Side-chain replacements in a nanobody directed at a DUF1801 domain protein

The surface covered by the starting nanobody comprised one face of the target's N-terminal helix and the neighbouring strands and loop, a hydrophobic patch bordered by polar and charged side chains. The target was a DUF1801 domain-containing protein from Desulfotomaculum sp. All structures and outcomes described here were computed, and none was measured.

Target sequence: MYTKLIIDTLETLNTFDQIVVQIDQISSELRGRYMIFKARVLLLDGTNLRIYRAWKDGLEVVYNYYWLDQNNQLIIGWDNSHEVKGISTSPHHKHMGKQNIRVASDEITLANILNVIRDKILKS

Starting nanobody: QVQLQESGGGLVQAGGSLRLSCAASGRTSRISLMGWFRQAPGTEREFVAAIIVSKGNTYYADSVKGRFTISIDKAKNTVYLQMNSLKPEDTAVYYCAAYDSSISNEDGLYWGQGTQVTVSS

Residues are numbered sequentially along each chain, without an antibody numbering scheme. In the starting model, the nanobody's framework residues Phe37 and Phe47 lay over target Thr3, Ile6, Ile7, Leu10 and Ile26, while its three CDR loops met the helix. Each step replaced nanobody residues in the parent, the best design up to that point, and was judged against it.

Step 1. Leu33→Tyr, Tyr59→Phe and Tyr99→Phe together reduced predicted binding. In the parent, Leu33 (CDR1) and Tyr99 (CDR3) rested against target Ile7 and Glu11, and Tyr59 (CDR2) covered Leu10, Ile23 and Ile26. The variant could not be placed reliably, so crowding at position 33 could not be distinguished from the loss of the tyrosine hydroxyls.

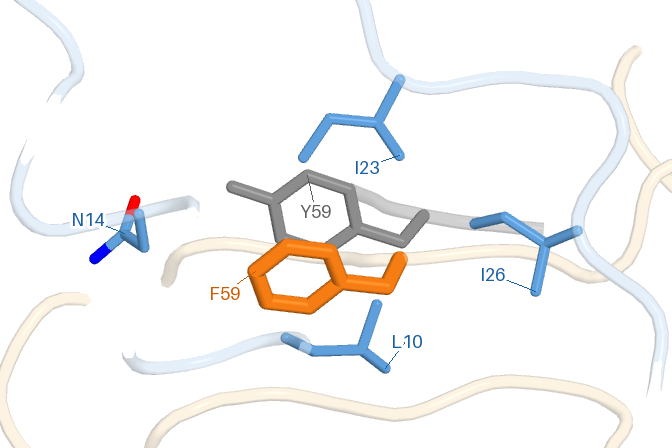
Tyr59→Phe near target Leu10, Asn14, Ile23 and Ile26, with the old side chain gray, the new one orange and target residues blue. In every panel, a dashed line is a polar contact in that particular model; the discussion ignores those that don't recur across predictions.

Step 2. Arg30→Gly in CDR1 left predicted binding essentially unchanged. Neither residue made a lasting contact with the target, which probably explained why so large a side chain could be removed. The parent was kept.

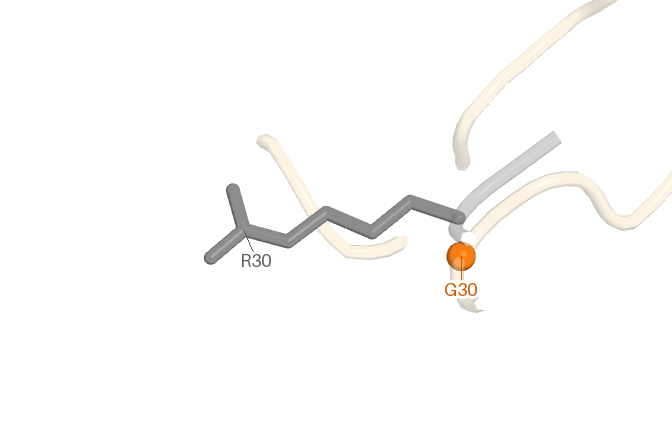
Arg30→Gly, with no target residue near enough to be drawn.

Step 3. With Leu33→Lys, computed binding went down sharply. Leucine had lain against target Ile7 and Glu11, whereas the lysine variant had no dependable binding geometry. Although lysine could in principle pair with Glu11, a charge beside the hydrophobic Ile7 may have cost more than such pairing returned.

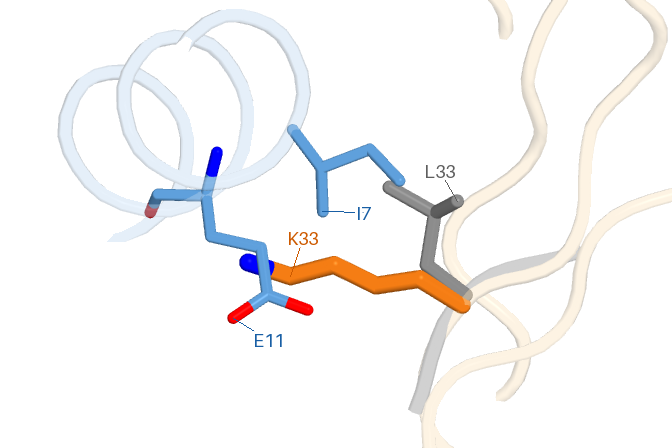
Leu33→Lys laid onto the parent's pose, beside target Ile7 and Glu11.

Step 4. Lys55→Trp in CDR2 was predicted to be very harmful. The lysine had formed a salt bridge with target Asp17, which a bulky, neutral indole cannot reproduce. The variant's position was uncertain, so the lost charge and the added bulk both remained possible causes.

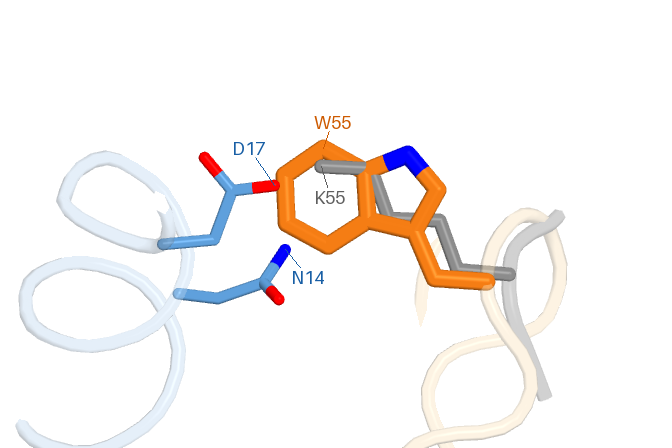
Lys55→Trp near target Asn14 and Asp17.

Step 5. The variant carrying Ser32→Leu, Ile52→Leu and Asn57→Lys was predicted to bind worse. Ser32 had hydrogen-bonded to target Glu11, Ile52 had leaned on Asn14, and Asn57 had only grazed Asn14. Leucine cannot supply the serine's hydrogen bond, but with no trustworthy model of this complex, no single replacement could be blamed.

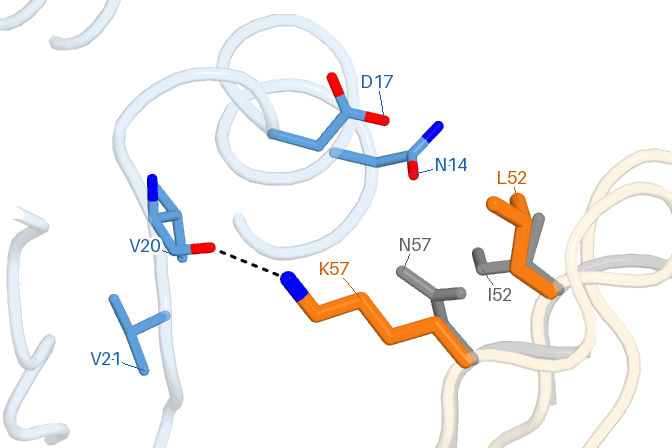
Asn57→Lys and Ile52→Leu near target Asn14, Asp17, Val20 and Val21.

Step 6. Leu33→Val was predicted to be harmless, though it offered no clear gain. Valine kept leucine's contacts with target Ile7 and Glu11, while nanobody Leu109 in CDR3 lost touch with Ile7. A smaller aliphatic residue apparently sufficed here, and the starting design remained the parent.

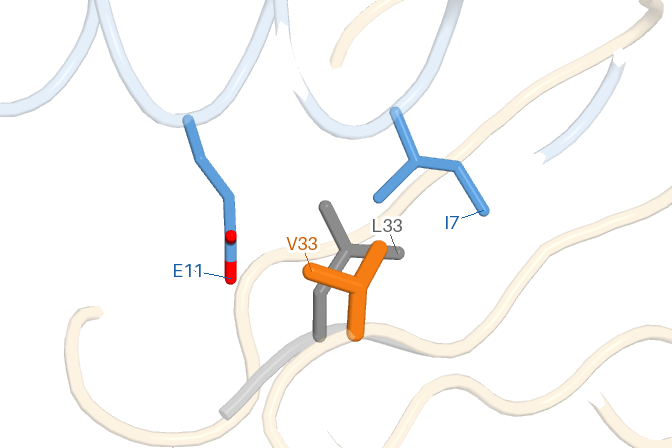
Leu33→Val beside target Ile7 and Glu11.

Step 7. Combining Leu33→Val, Tyr59→Arg and Leu109→Glu improved predicted binding, and this variant became the parent. Val33 still met target Ile7 and Glu11, and Arg59 kept Leu10 and Ile23 but not Ile26. Position 109 exchanged its hydrophobic contact with Ile7 for hydrogen bonds to Thr3 and the backbone of Lys4. Elsewhere, nanobody Ser101 gained a hydrogen bond to Glu11, while Tyr99 left Glu11 and Glu106 left Lys4. Valine alone had been neutral, but this step could not divide the credit further.

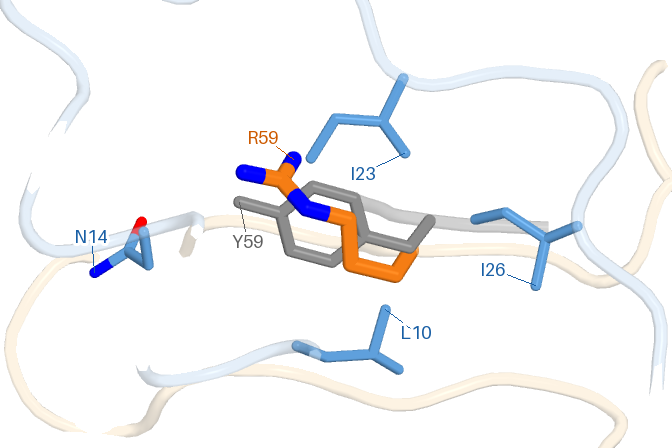
Tyr59→Arg near target Leu10, Asn14, Ile23 and Ile26.

Step 8. Asn57→Asp was expected to reduce affinity greatly. In this parent, Asn57 lay against target Asn14 and hydrogen-bonded to it; the variant could not be positioned with certainty. Aspartate has nearly the same shape, so the likely cause was its lack of a side-chain hydrogen-bond donor or its negative charge near the target's acidic residues.

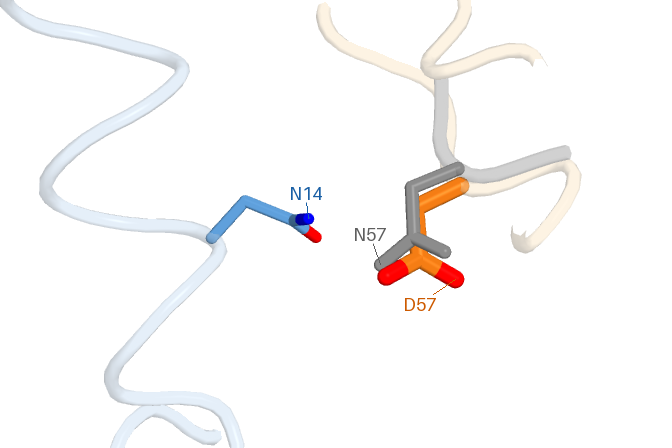
Asn57→Asp beside target Asn14.

Step 9. When Arg59→Tyr restored the original residue, computed binding went up, and the replacement was carried forward. Arginine had touched target Leu10 and Ile23. In a shifted pose, tyrosine lay along Ile7, Leu10, Glu11 and Asn14 and hydrogen-bonded to the last two, its ring and hydroxyl apparently suiting this partly hydrophobic, partly polar face. Nanobody Val33 moved from Glu11 to Thr3, Phe37 moved from Ile7 to Ile6, Glu44 reached Glu29, and Ser32 lost its bond to Glu11. This design differed from the neutral variant of step 6 only by Glu109, which pointed to the glutamate as the source of its advantage.

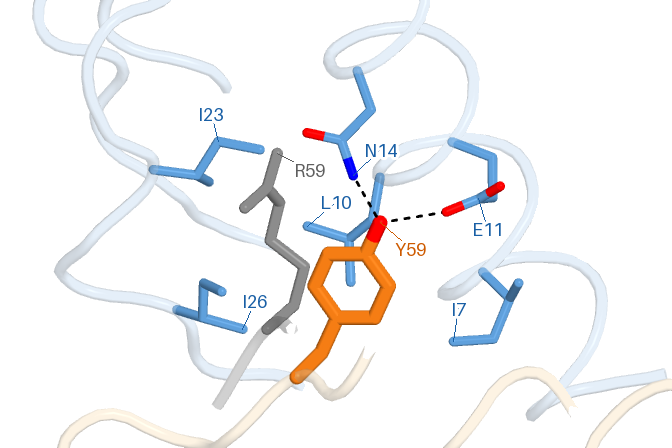
Arg59→Tyr among target Ile7, Leu10, Glu11, Asn14, Ile23 and Ile26.

Step 10. Tyr99→His was predicted to be helpful and produced the next parent. Histidine retained the tyrosine's contact with target Lys4 and added a hydrogen bond to the backbone of Met1. The smaller ring, with its polar nitrogens, seemed better placed to engage the target's N-terminus.

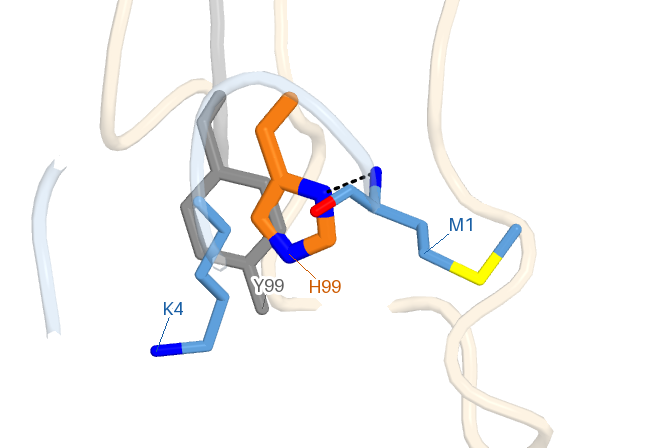
Tyr99→His near target Met1 and Lys4.

Step 11. Under Asn57→Asp, Ile103→Gly and Glu109→Val, predicted binding was greatly reduced. Position 57 traded a hydrogen bond to target Glu11 for one to Asn14, and position 103 in CDR3 had no stable contact in either form. Glu109 had hydrogen-bonded to the backbone of Met1, Tyr2 and Thr3 and to the Thr3 side chain, whereas valine merely rested on Lys4 and Ile7. The pose shifted, drawing nanobody Glu44 off Glu29 and Arg31. The share due to each replacement was unresolved.

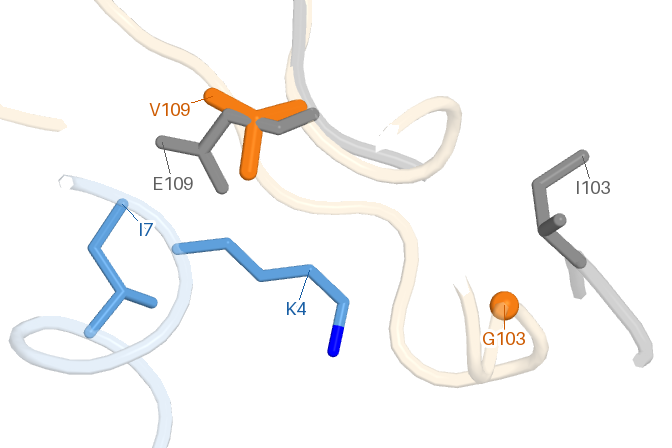
Glu109→Val and Ile103→Gly with target Lys4 and Ile7, the parent laid onto the new pose.

Step 12. The Val33→Leu variant was predicted to bind much worse. Valine had sat against target Thr3 and Ile7; leucine met Ile7 and Glu11 as the nanobody shifted. Nanobody Ser32 regained its bond to Glu11, but Glu44 left Glu29 and Arg31, and Arg45 lost its backbone hydrogen bond with Leu30. The two residues had been interchangeable in step 6, so the longer leucine probably fitted the starting pose but not the later one.

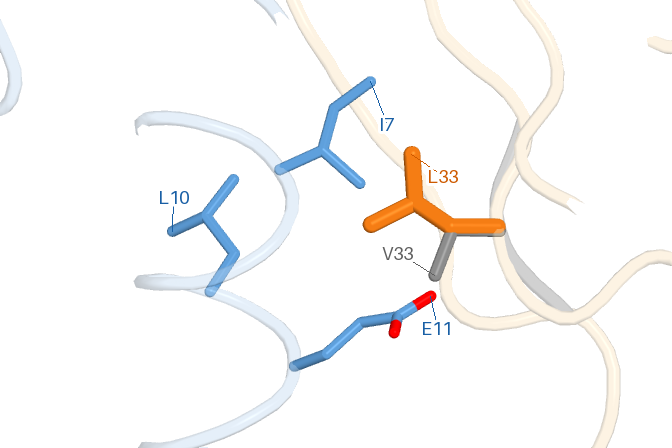
Val33→Leu with target Ile7, Leu10 and Glu11, the parent laid onto the new pose.

Step 13. Val33→Ala, Tyr59→Lys and Gly108→Ser were together expected to reduce affinity severely. Alanine offered less surface to target Thr3 and Ile7, lysine lacked the ring and hydroxyl with which Tyr59 engaged the helix, and serine added bulk where Gly108 in CDR3 had brushed Met1. No reliable complex emerged to show which mattered.

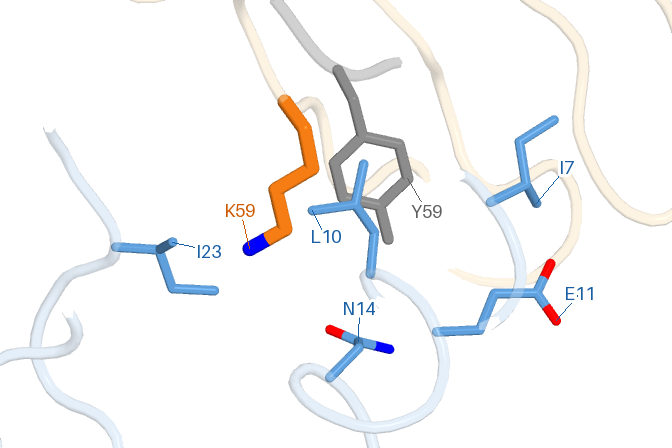
Tyr59→Lys near target Ile7, Leu10, Glu11, Asn14 and Ile23.

Step 14. Asn57→Asp, made alone in the current parent, sent computed binding far down. Asparagine had hydrogen-bonded to target Glu11, whereas aspartate placed a negative charge close to that carboxylate. Repulsion and the loss of a donor were the likely causes, consistent with steps 8 and 11.

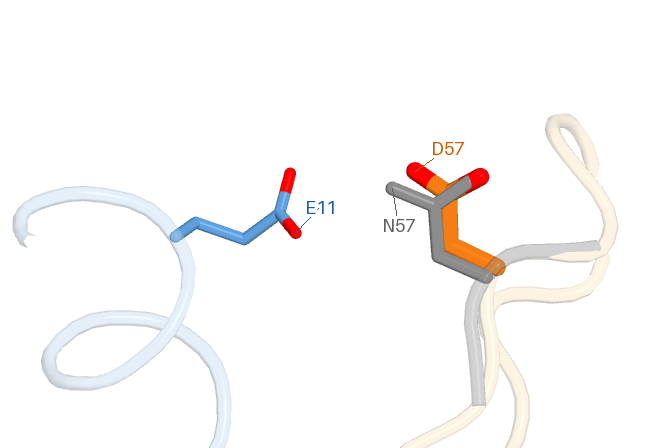
Asn57→Asp beside target Glu11.

Step 15. On its own, Glu109→Val was predicted to be harmful. Valine touched target Lys4 and Ile7 but gave up the hydrogen bonds to Met1, Tyr2 and Thr3. The pose shifted, and nanobody Glu44 and Arg45 lost contacts with the strand from Glu29 to Arg31. Backbone NH groups at the start of a helix lack partners within it, so the carboxylate had probably capped the helix and steadied the whole pose.

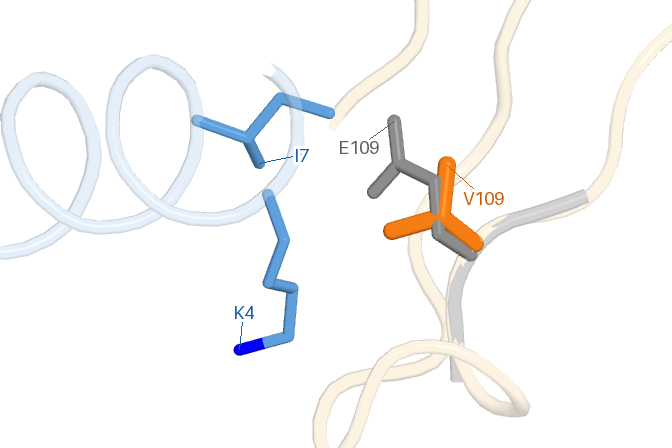
Glu109→Val with target Lys4 and Ile7, the parent laid onto the new pose.

Step 16. Glu109→Ile reduced predicted binding. Like valine, isoleucine settled against target Lys4 and Ile7 without the glutamate's hydrogen bonds, and nanobody Glu44 again left Glu29 and Arg31 as the pose moved. A larger hydrophobic surface apparently could not substitute for the carboxylate.

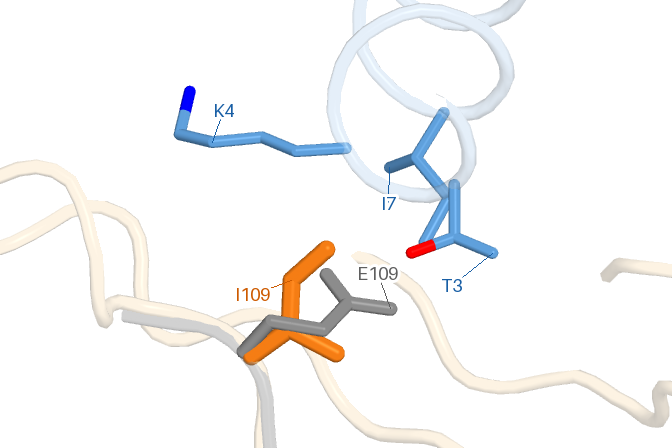
Glu109→Ile with target Thr3, Lys4 and Ile7, the parent laid onto the new pose.

The best design overall was that of step 10, which differed from the start by Leu33→Val, Tyr99→His and Leu109→Glu. It was predicted to bind far better than the starting nanobody, and its interface was modelled with confidence.

Final nanobody: QVQLQESGGGLVQAGGSLRLSCAASGRTSRISVMGWFRQAPGTEREFVAAIIVSKGNTYYADSVKGRFTISIDKAKNTVYLQMNSLKPEDTAVYYCAAHDSSISNEDGEYWGQGTQVTVSS

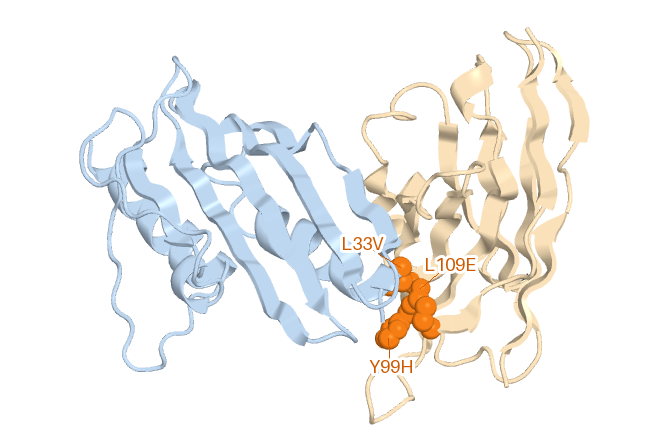
The final complex, with the target pale blue, the nanobody pale orange and side chains that differ from the start as orange spheres.

The predictions favored a binder that engaged the target's first helix from its tip along its exposed face. At the tip, they favored a carboxylate at nanobody position 109 to bond with the backbone of target Met1 to Thr3, and histidine at 99 to reach Met1. Along the helix, they favored a compact valine at 33 against Thr3 and Ile7, tyrosine at 59 across Ile7, Leu10, Glu11 and Asn14, and a neutral hydrogen-bond donor, Asn57, facing Glu11. Lys55 supplied a positive partner for Asp17 in the starting pose and for Glu11 in the final one. The framework, which was never varied, completed the modelled interface: Phe37 and Phe47 covered target Ile6, while Arg45, Phe47 and Asp62 made backbone hydrogen bonds with Leu30, Ser28 and Ile26, respectively. The predictions disfavored aspartate at 57, tryptophan at 55, aliphatic residues at 109, and lysine or, in the final pose, leucine at 33.